The target was integration host factor subunit beta from Bacteroidales: MTKNDIAVELCKRIPDLPKSTALHVVDGVTDILADAFDRGENVYLRGFGTMEVKTTKKKKARNINAGTTVVVPAQRIVKFKLSNQLKNRMNND

The starting design was a 74-residue minibinder: MSEDTEDLIKGLIVGLGLWLIAEMNGDYEEAAETLEAIIKYLRKKAKNNPKIKGLVEFLEELLKEIKKKAEESS

Structure prediction before any mutation:
């Protein structure tokens, strides 16, 4: 699924939204988020949650058949943490 | 800015963010679980708001794609 595919689905469901505008929104939002993640910056969305940038630990993995060791480097990953407010509403329903 | 407009914008950012996070991490199952929670919350708001209803329908389509990827990656 491409950004263009996402923009098509978005403009189908949001009235009065031209496809070209939908594509600009999709591109803009994903570019902003990707740039923030590249800088190691968390993204806070009050009432919904937080996109948190984390660093995995460097690890070694074995290839038992070949007897070799593969090094998996430390990587930045992003986790989404639901807000406590949203979690509480889910649990109360 | 109205609360409904704020929810529309934040919901869109969350949906696109979860799609991007799934693509970056290669972990589509976690993204799908999180997106399901977001959709459930927004459905309650969508009852009286056509803009939020449209957002929910968009997020449900996005969820189908993420779930498809999760099964392909398992």
């Amino acid at each position: 699924m491409t950004k263009n595919d996402i923009a098509v689905e978005l403009c189908k469901r949001i009235p009065d939204l031209p496809k070209s505008t939908a594509l600009h929104v999709v591109d803009g939002v994903t570019d902003i988020l990707a740039d923030a993640f590249d800088r190691g910056e968390n993204v806070y969305l009050r009432g919904f949650g937080t996109m948190e940038v984390k660093t995995t630990k460097k690890k070694k993995a074995r290839n038992i058949n070949a007897g070799t060791t593969v090094v998996v480097p430390a990587q930045r990953i992003v986790k989404f943490k639901l807000s406590n407010q949203l979690k509480n509403r889910m649990n109360n329903d | 800015m109205s609360e409904d407009t704020e929810d529309l914008i934040k919901g869109l950012i969350v949906g696109l963010g979860l799609w991007l996070i799934a693509e970056m991490n290669g972990d589509y199952e976690e993204a799908a679980e999180t997106l399901e929670a977001i959709i459930k919350y927004l459905r309650k708001k969508a009852k009286n708001n056509p803009k939020i209803k449209g957002l929910v329908e968009f997020l449900e389509e996005l969820l189908k794609e993420i779930k498809k990827k999760a099964e392909e990656s398992s």

All structures and binding outcomes described here were predicted by computation, and none was measured.

## Step 1

Val14Lys + Asn25Leu was evaluated first, and the result was predicted to be a far looser binder than the starting design. On the binder's first helix, Val14 had rested against target Phe48 and Phe80, while Asn25 had hydrogen-bonded to the backbone of target Val78. The variant could not be placed reliably. Lysine would bring charge between aromatic rings and leucine cannot form that hydrogen bond, so either change could have been responsible. The starting design remained the current lead.

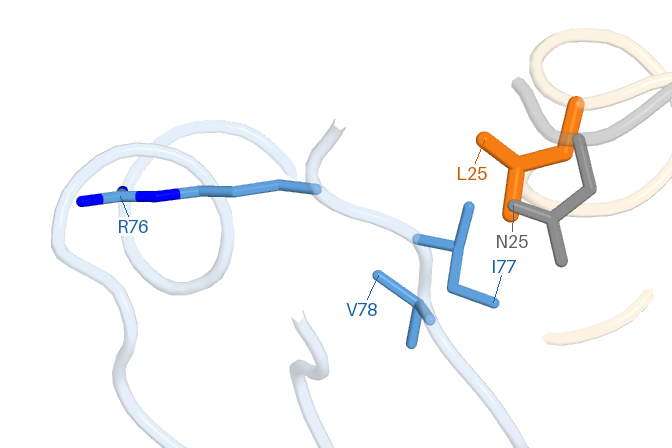
Asn25Leu, overlaid on the earlier pose, with the old side chain gray, the new one orange and target Arg76, Ile77 and Val78 blue. Throughout, dashed lines are the polar contacts of just the one model drawn; a bond that most other predictions lack is treated as absent in the text.

## Step 2

Per the model, Leu20Tyr + Phe58Trp probably left recognition of the target intact. Binder Tyr20 kept the leucine's contacts with target Ala34 and Phe37 but not Leu33. On the third helix, Trp58 stayed against target Ile6, Glu9 and Leu10, losing Arg13 but gaining a hydrogen bond to the Ile6 backbone. Both sites seemed to tolerate a larger aromatic side chain, but the pair was not retained.

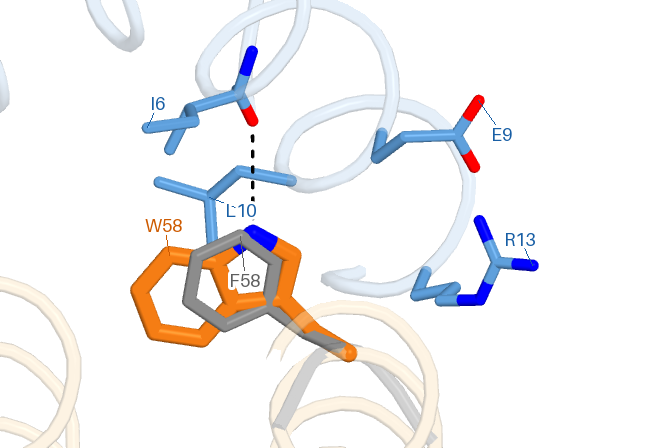
Phe58Trp beside target Ile6, Glu9, Leu10 and Arg13.

## Step 3

Binding was modelled for Gly11Phe + Ile13Phe + Phe58Glu, which hurt it severely. Binder Gly11 had grazed target Phe48, and binder Ile13 had lain against target Leu33 and Leu45. No dependable complex emerged. The new rings may have crowded the first helix, or glutamate may have been unsuited to the place of binder Phe58, beside hydrophobic target residues and the acidic Glu9.

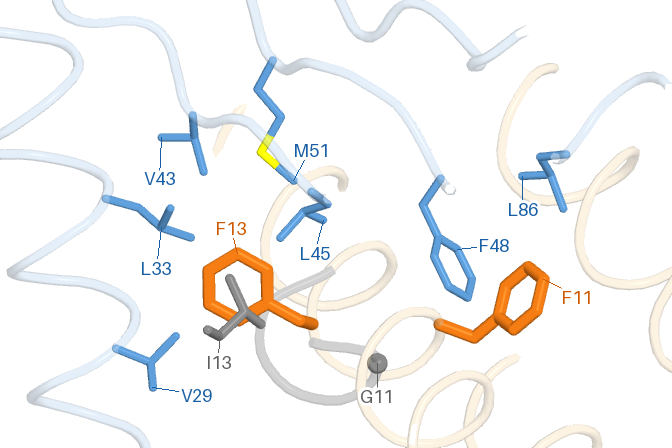
Ile13Phe and Gly11Phe with target residues including Val29, Leu33, Leu45 and Phe48.

## Step 4

Next came Trp19Tyr + Lys51Met + Glu61Val, which gave a tighter predicted binder than the current lead. On the first helix, Trp19 had reached target Lys3, Ile6 and Thr30, whereas tyrosine met only Ile6. On the third, Met51 settled against target Ile14 and Pro15, where lysine had only brushed Ile14. Binder Val61 gave up a salt bridge to target Arg13 but removed a negative charge beside target Glu9, and binder Phe58 also lost Arg13.

Added hydrophobic contact and reduced repulsion plausibly outweighed the losses. All three changes were carried forward.

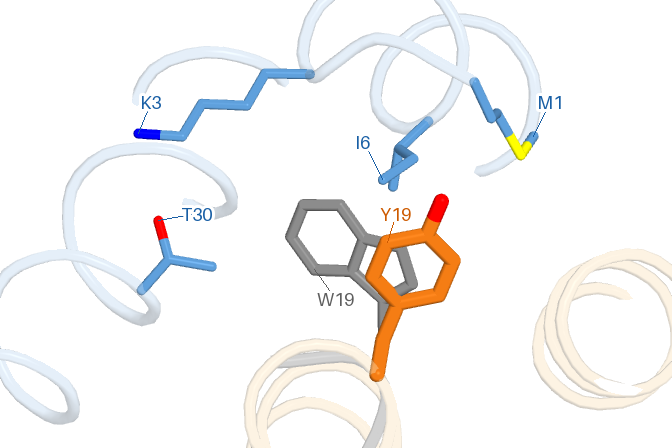
Trp19Tyr near target Met1, Lys3, Ile6 and Thr30.

## Step 5

By the model's account, Val14Ala + Pro50Lys + Lys64Glu probably impaired recognition greatly, and the binder's position became uncertain. Binder Pro50 had only skimmed target Pro15, and binder Lys64 had no regular partner. Suspicion therefore fell on Val14Ala, which would leave less side chain to fill the space by target Phe48 and Phe80, although it was not tested alone.

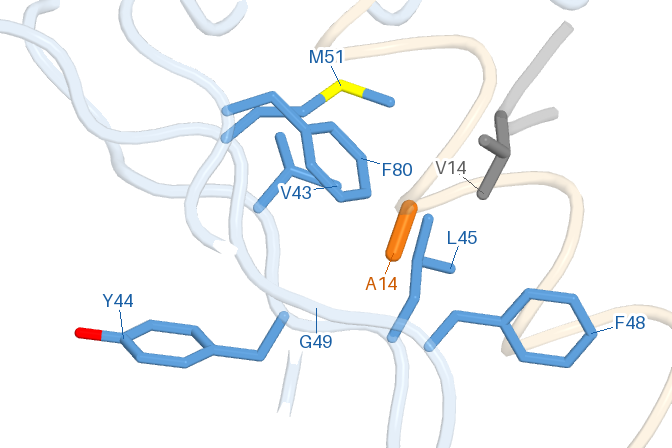
Val14Ala, overlaid on the earlier pose, near target Leu45, Phe48 and Phe80.

## Step 6

Binding was computed for Tyr41His + Leu55Asn, which weakened it sharply. Tyr41, on the binder's second helix, had contacted target Phe48, Leu86 and Arg89, while Leu55, on the third, had lightly met target Ile14. No trustworthy arrangement was found. Histidine may have covered the patch poorly, and the polar asparagine may have unsettled the binder's own packing.

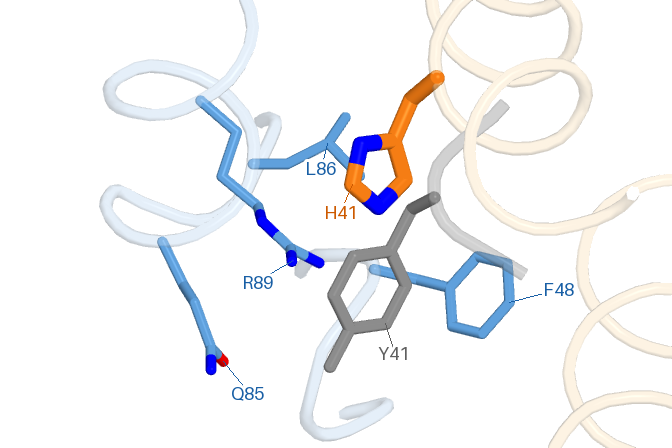
Tyr41His among target Phe48, Gln85, Leu86 and Arg89.

## Step 7

With Tyr19Phe + Leu55Trp, the design was expected to bind far more loosely than the current lead. Binder Trp55 gained fuller contact with target Leu10 and Ile14, but binder Phe19 left target Ile6 and only grazed Met1. Elsewhere, binder Ile38 gained target Phe80, while binder Tyr41 and Glu57 lost target Phe48 and Arg13, respectively. The missing hydroxyl or the added bulk may have shifted the helices.

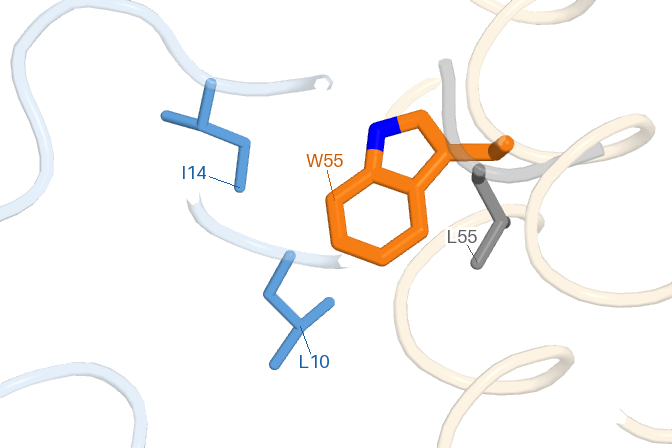
Leu55Trp beside target Leu10 and Ile14.

## Step 8

The model indicated that Thr5Glu + Glu65Asp probably enhanced recognition. Binder position 5 had no lasting target contact with either side chain. On the third helix, Asp65 kept the glutamate's contact with target Met1 and added a hydrogen bond to its backbone. The shorter acid seemed better placed at the start of the target chain, though an indirect contribution from binder Glu5 remained possible. Both changes entered the current lead.

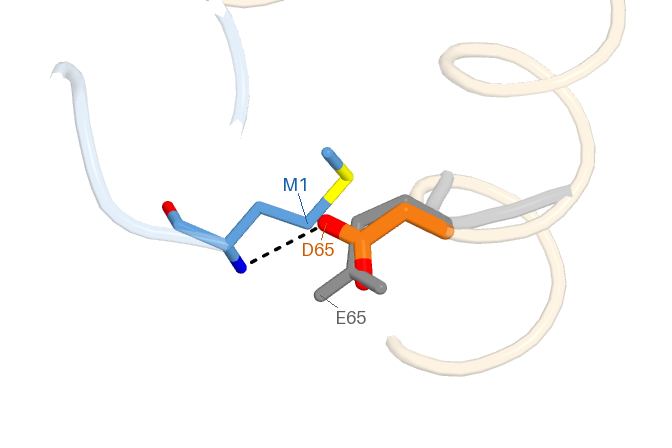
Glu65Asp beside target Met1.

## Step 9

Leu8Phe + Pro50Lys was assessed and hurt predicted binding badly. Binder Leu8 and Pro50 had made only glancing contact with the target loop residues Ile14 and Pro15, respectively. The variant had no well-defined placement, and those marginal contacts did not explain so large a loss.

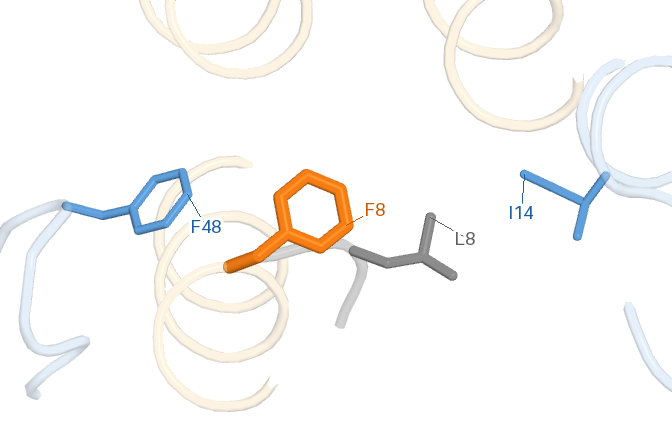
Leu8Phe, overlaid on the earlier pose, with target Ile14 and Phe48.

## Step 10

Evaluation of Lys10Glu + Leu18Phe yielded a much looser predicted binder. On the first helix, Lys10 had lain along target Phe48 and hydrogen-bonded to the backbone of target Arg46, while Leu18 had met target Phe80. No reliable complex was obtained. Glutamate cannot replace lysine as a hydrogen-bond donor, which offered one explanation; crowding by the new ring offered another.

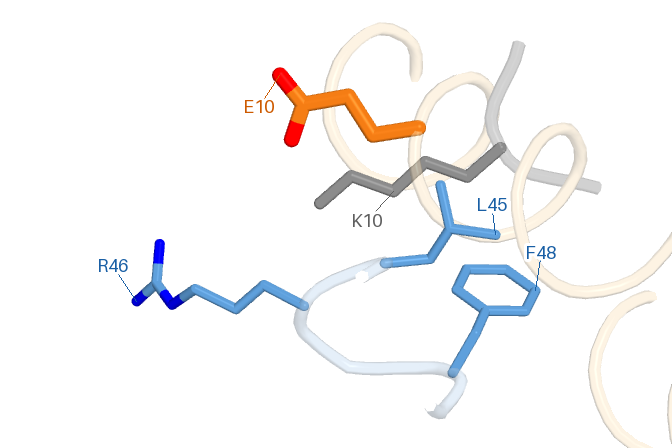
Lys10Glu, overlaid on the earlier pose, near target Leu45, Arg46 and Phe48.

## Step 11

Per the model, Thr34Gln + Ala37Val + Lys40Arg probably impaired recognition severely. Along the second helix, Thr34 had touched target Phe80 and Leu82, Ala37 had touched target Met90, and Lys40 had lacked a consistent partner. The new contacts could not be established. A long, polar glutamine may have fitted the hydrophobic strand poorly, but the three effects were not separated.

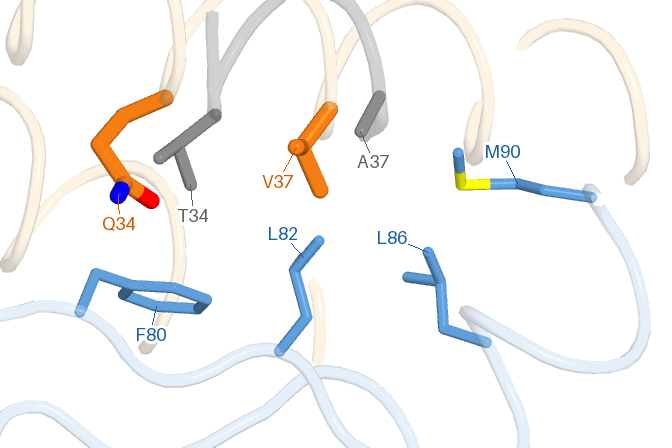
Thr34Gln and Ala37Val, overlaid on the earlier pose, with target Phe80, Leu82, Leu86 and Met90.

## Step 12

Binding was modelled for Glu30Asp + Ala37Val, which helped it. Binder Val37 reached target Leu82 as well as Met90, whereas the shorter Asp30 lost the glutamate's salt bridge to target Lys79. Binder Met51 regained target Ile14 and Pro15, while binder Ile38 lost target Leu82 and binder Lys44 lost a hydrogen bond to the backbone of target Arg89.

Better hydrophobic filling by valine was a reasonable inference, and made it a less likely cause of the preceding result. Both changes were kept.

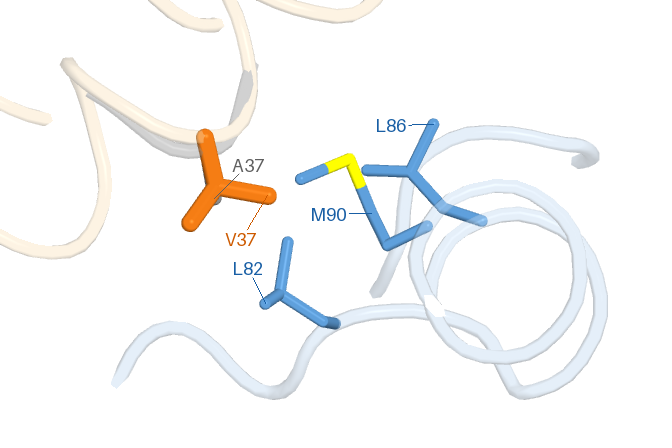
Ala37Val beside target Leu82, Leu86 and Met90.

## Step 13

The variant Asp7Val + Thr34Trp + Val37Ile was predicted to bind far more loosely than the current lead. Binder Asp7 had contacted target Phe48, while binder Thr34 and Val37 had together covered target Phe80, Leu82 and Met90. None of the replacements held a steady contact, and binder Leu16 and Ile21 lost target Val26 and Phe37. Excess bulk on the second helix may have displaced the binder.

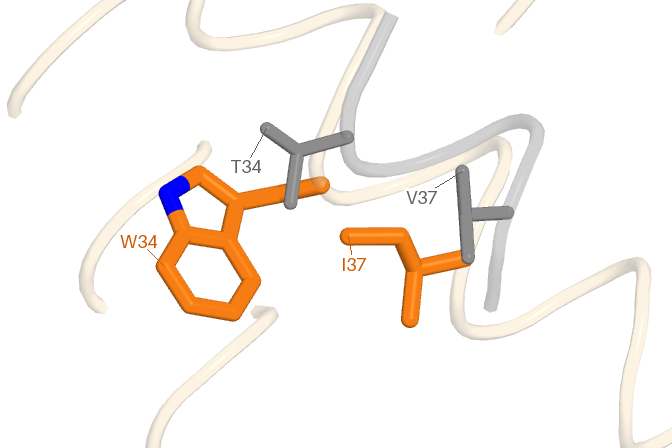
Val37Ile and Thr34Trp, with the old binder overlaid on the new pose and no target residue close enough to draw.

## Step 14

In the model, Ile13Met + Lys69Met probably impaired recognition. Binder Met13 retained target Leu45 but lost the isoleucine's contact with Val29, and binder position 69 lost its faint contact with target Met1. Binder Leu8 and Ile38 gained target Ile14 and Leu82, but binder Asp7 left target Phe48 and binder Met51 left target Ile14 and Pro15. Branched isoleucine may have filled its site better than flexible methionine. The current lead stood.

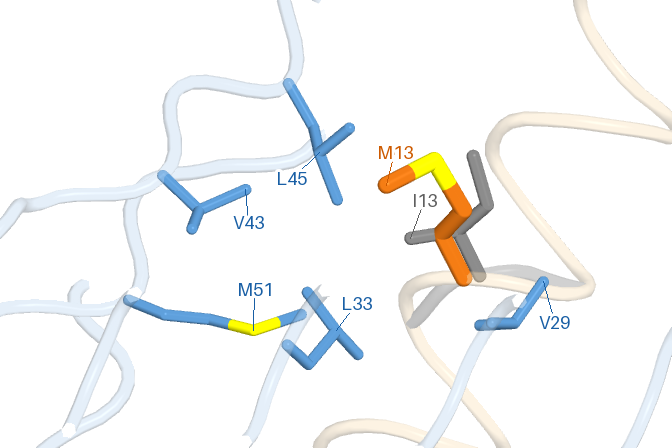
Ile13Met with target residues including Val29, Leu33 and Leu45.

## Step 15

Binding was computed for Leu8Phe + Lys40Arg + Pro50Lys, which improved it. Binder Phe8 rested against target Ile14, which leucine had merely brushed. Binder Arg40 just reached target Met90, and binder Lys50, like the proline, skimmed target Pro15. All three were adopted.

Two of these changes had fared very poorly in step 9. The difference lay in Arg40, the intervening Glu30Asp + Ala37Val, or both, and the contacts did not account for the reversal.

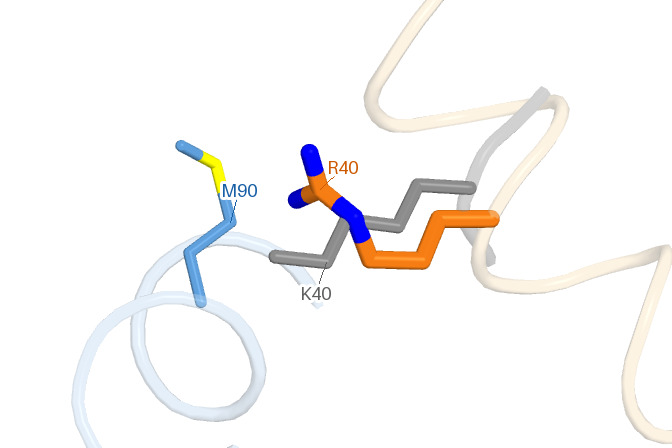
Lys40Arg near target Met90.

## Step 16

Asn25Gln + Arg40Lys gave a predicted binder about as tight as the current lead. Binder Gln25 preserved the hydrogen bond to the backbone of target Val78 and added packing against Ile77 and Val78. Binder Lys40 stayed peripheral, grazing target Met90 and Asp93. Either amide apparently served at position 25, and arginine seemed dispensable at 40. Neither change was kept.

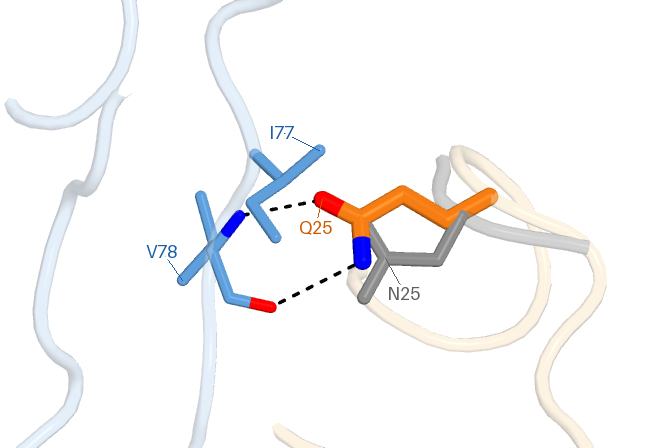
Asn25Gln beside target Ile77 and Val78.

## Step 17

According to the model, Ile38Arg + Lys50Glu + Glu57Arg probably damaged recognition greatly, leaving no convincing complex. Binder Ile38 had lain against target Phe48 and binder Glu57 against target Arg13, while binder Lys50 had scarcely met target Pro15. The arginines may have buried a charge at the first site and introduced repulsion at the second.

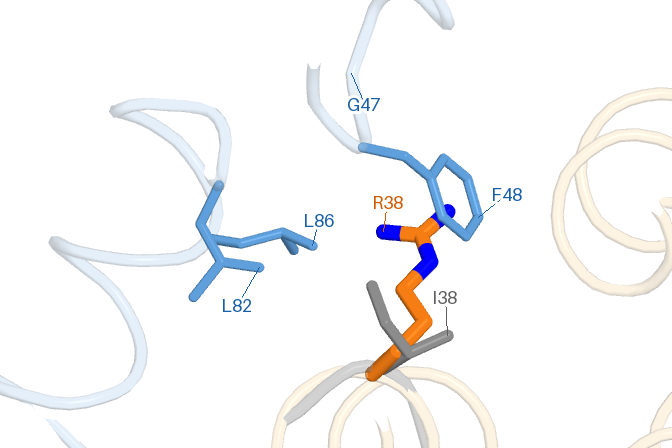
Ile38Arg, overlaid on the earlier pose, near target Gly47, Phe48, Leu82 and Leu86.

## Step 18

Binding was predicted for Val61Glu + Asp65Glu, which hurt it severely. Binder Val61 had contacted target Met1 and Glu9, and binder Asp65 had hydrogen-bonded to the backbone of that methionine. The variant could not be positioned with certainty. Renewed repulsion from target Glu9 and loss of the hydrogen bond were plausible causes, yet the starting design had accommodated both glutamates, so the surrounding sequence apparently mattered.

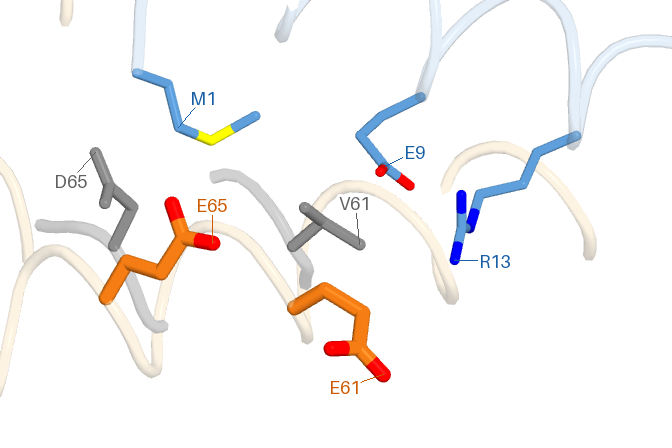
Val61Glu and Asp65Glu, overlaid on the earlier pose, with target Met1, Glu9 and Arg13.

## The resulting design

The best design was that of step 15, predicted to bind far better than the start: MSEDEEDFIKGLIVGLGLYLIAEMNGDYEDAAETLEVIIRYLRKKAKNNKMIKGLVEFLEVLLKDIKKKAEESS

It carried Thr5Glu + Leu8Phe + Trp19Tyr + Glu30Asp + Ala37Val + Lys40Arg + Pro50Lys + Lys51Met + Glu61Val + Glu65Asp, and its interface was modelled with confidence.

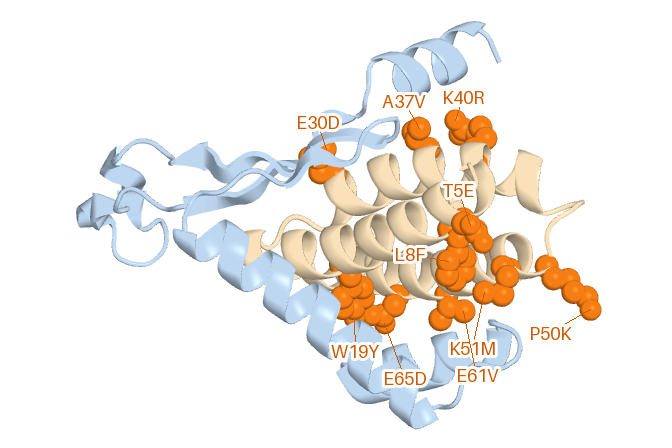
The final complex, with the target pale blue, the binder pale orange and the side chains that differ from the start as orange spheres.

The predictions favored a broad hydrophobic surface built around the binder's first helix. There, Ile13, Val14, Leu16, Leu18, Leu20 and Ile21 covered target residues including Val26, Leu33, Phe37, Leu45, Phe48 and Phe80. On the second helix, compact Thr34 and Val37 suited the surface around target Leu82, while Ile38, Tyr41 and Leu42 met target Phe48. Binder Phe8 and Met51 supplied nonpolar contact at the target's Ile14–Pro15 loop, and an aromatic residue at binder position 58 covered target Ile6 and Leu10.

Polar groups were favored where they could reach the target backbone: binder Lys10 at target Arg46, an amide at binder position 25 at target Val78, and binder Tyr19 and Asp65 at target Met1. Beside target Glu9, designs with valine at binder position 61 fared better than those with glutamate.

The predictions disfavored designs with charge at binder positions 14, 38 or 58, alanine at 14, glutamate at 10, larger side chains at 34, or the tested replacements of Ile13, Tyr41 and Leu55. Because every change was made in combination, each of these preferences remained an inference that could shift with the rest of the sequence.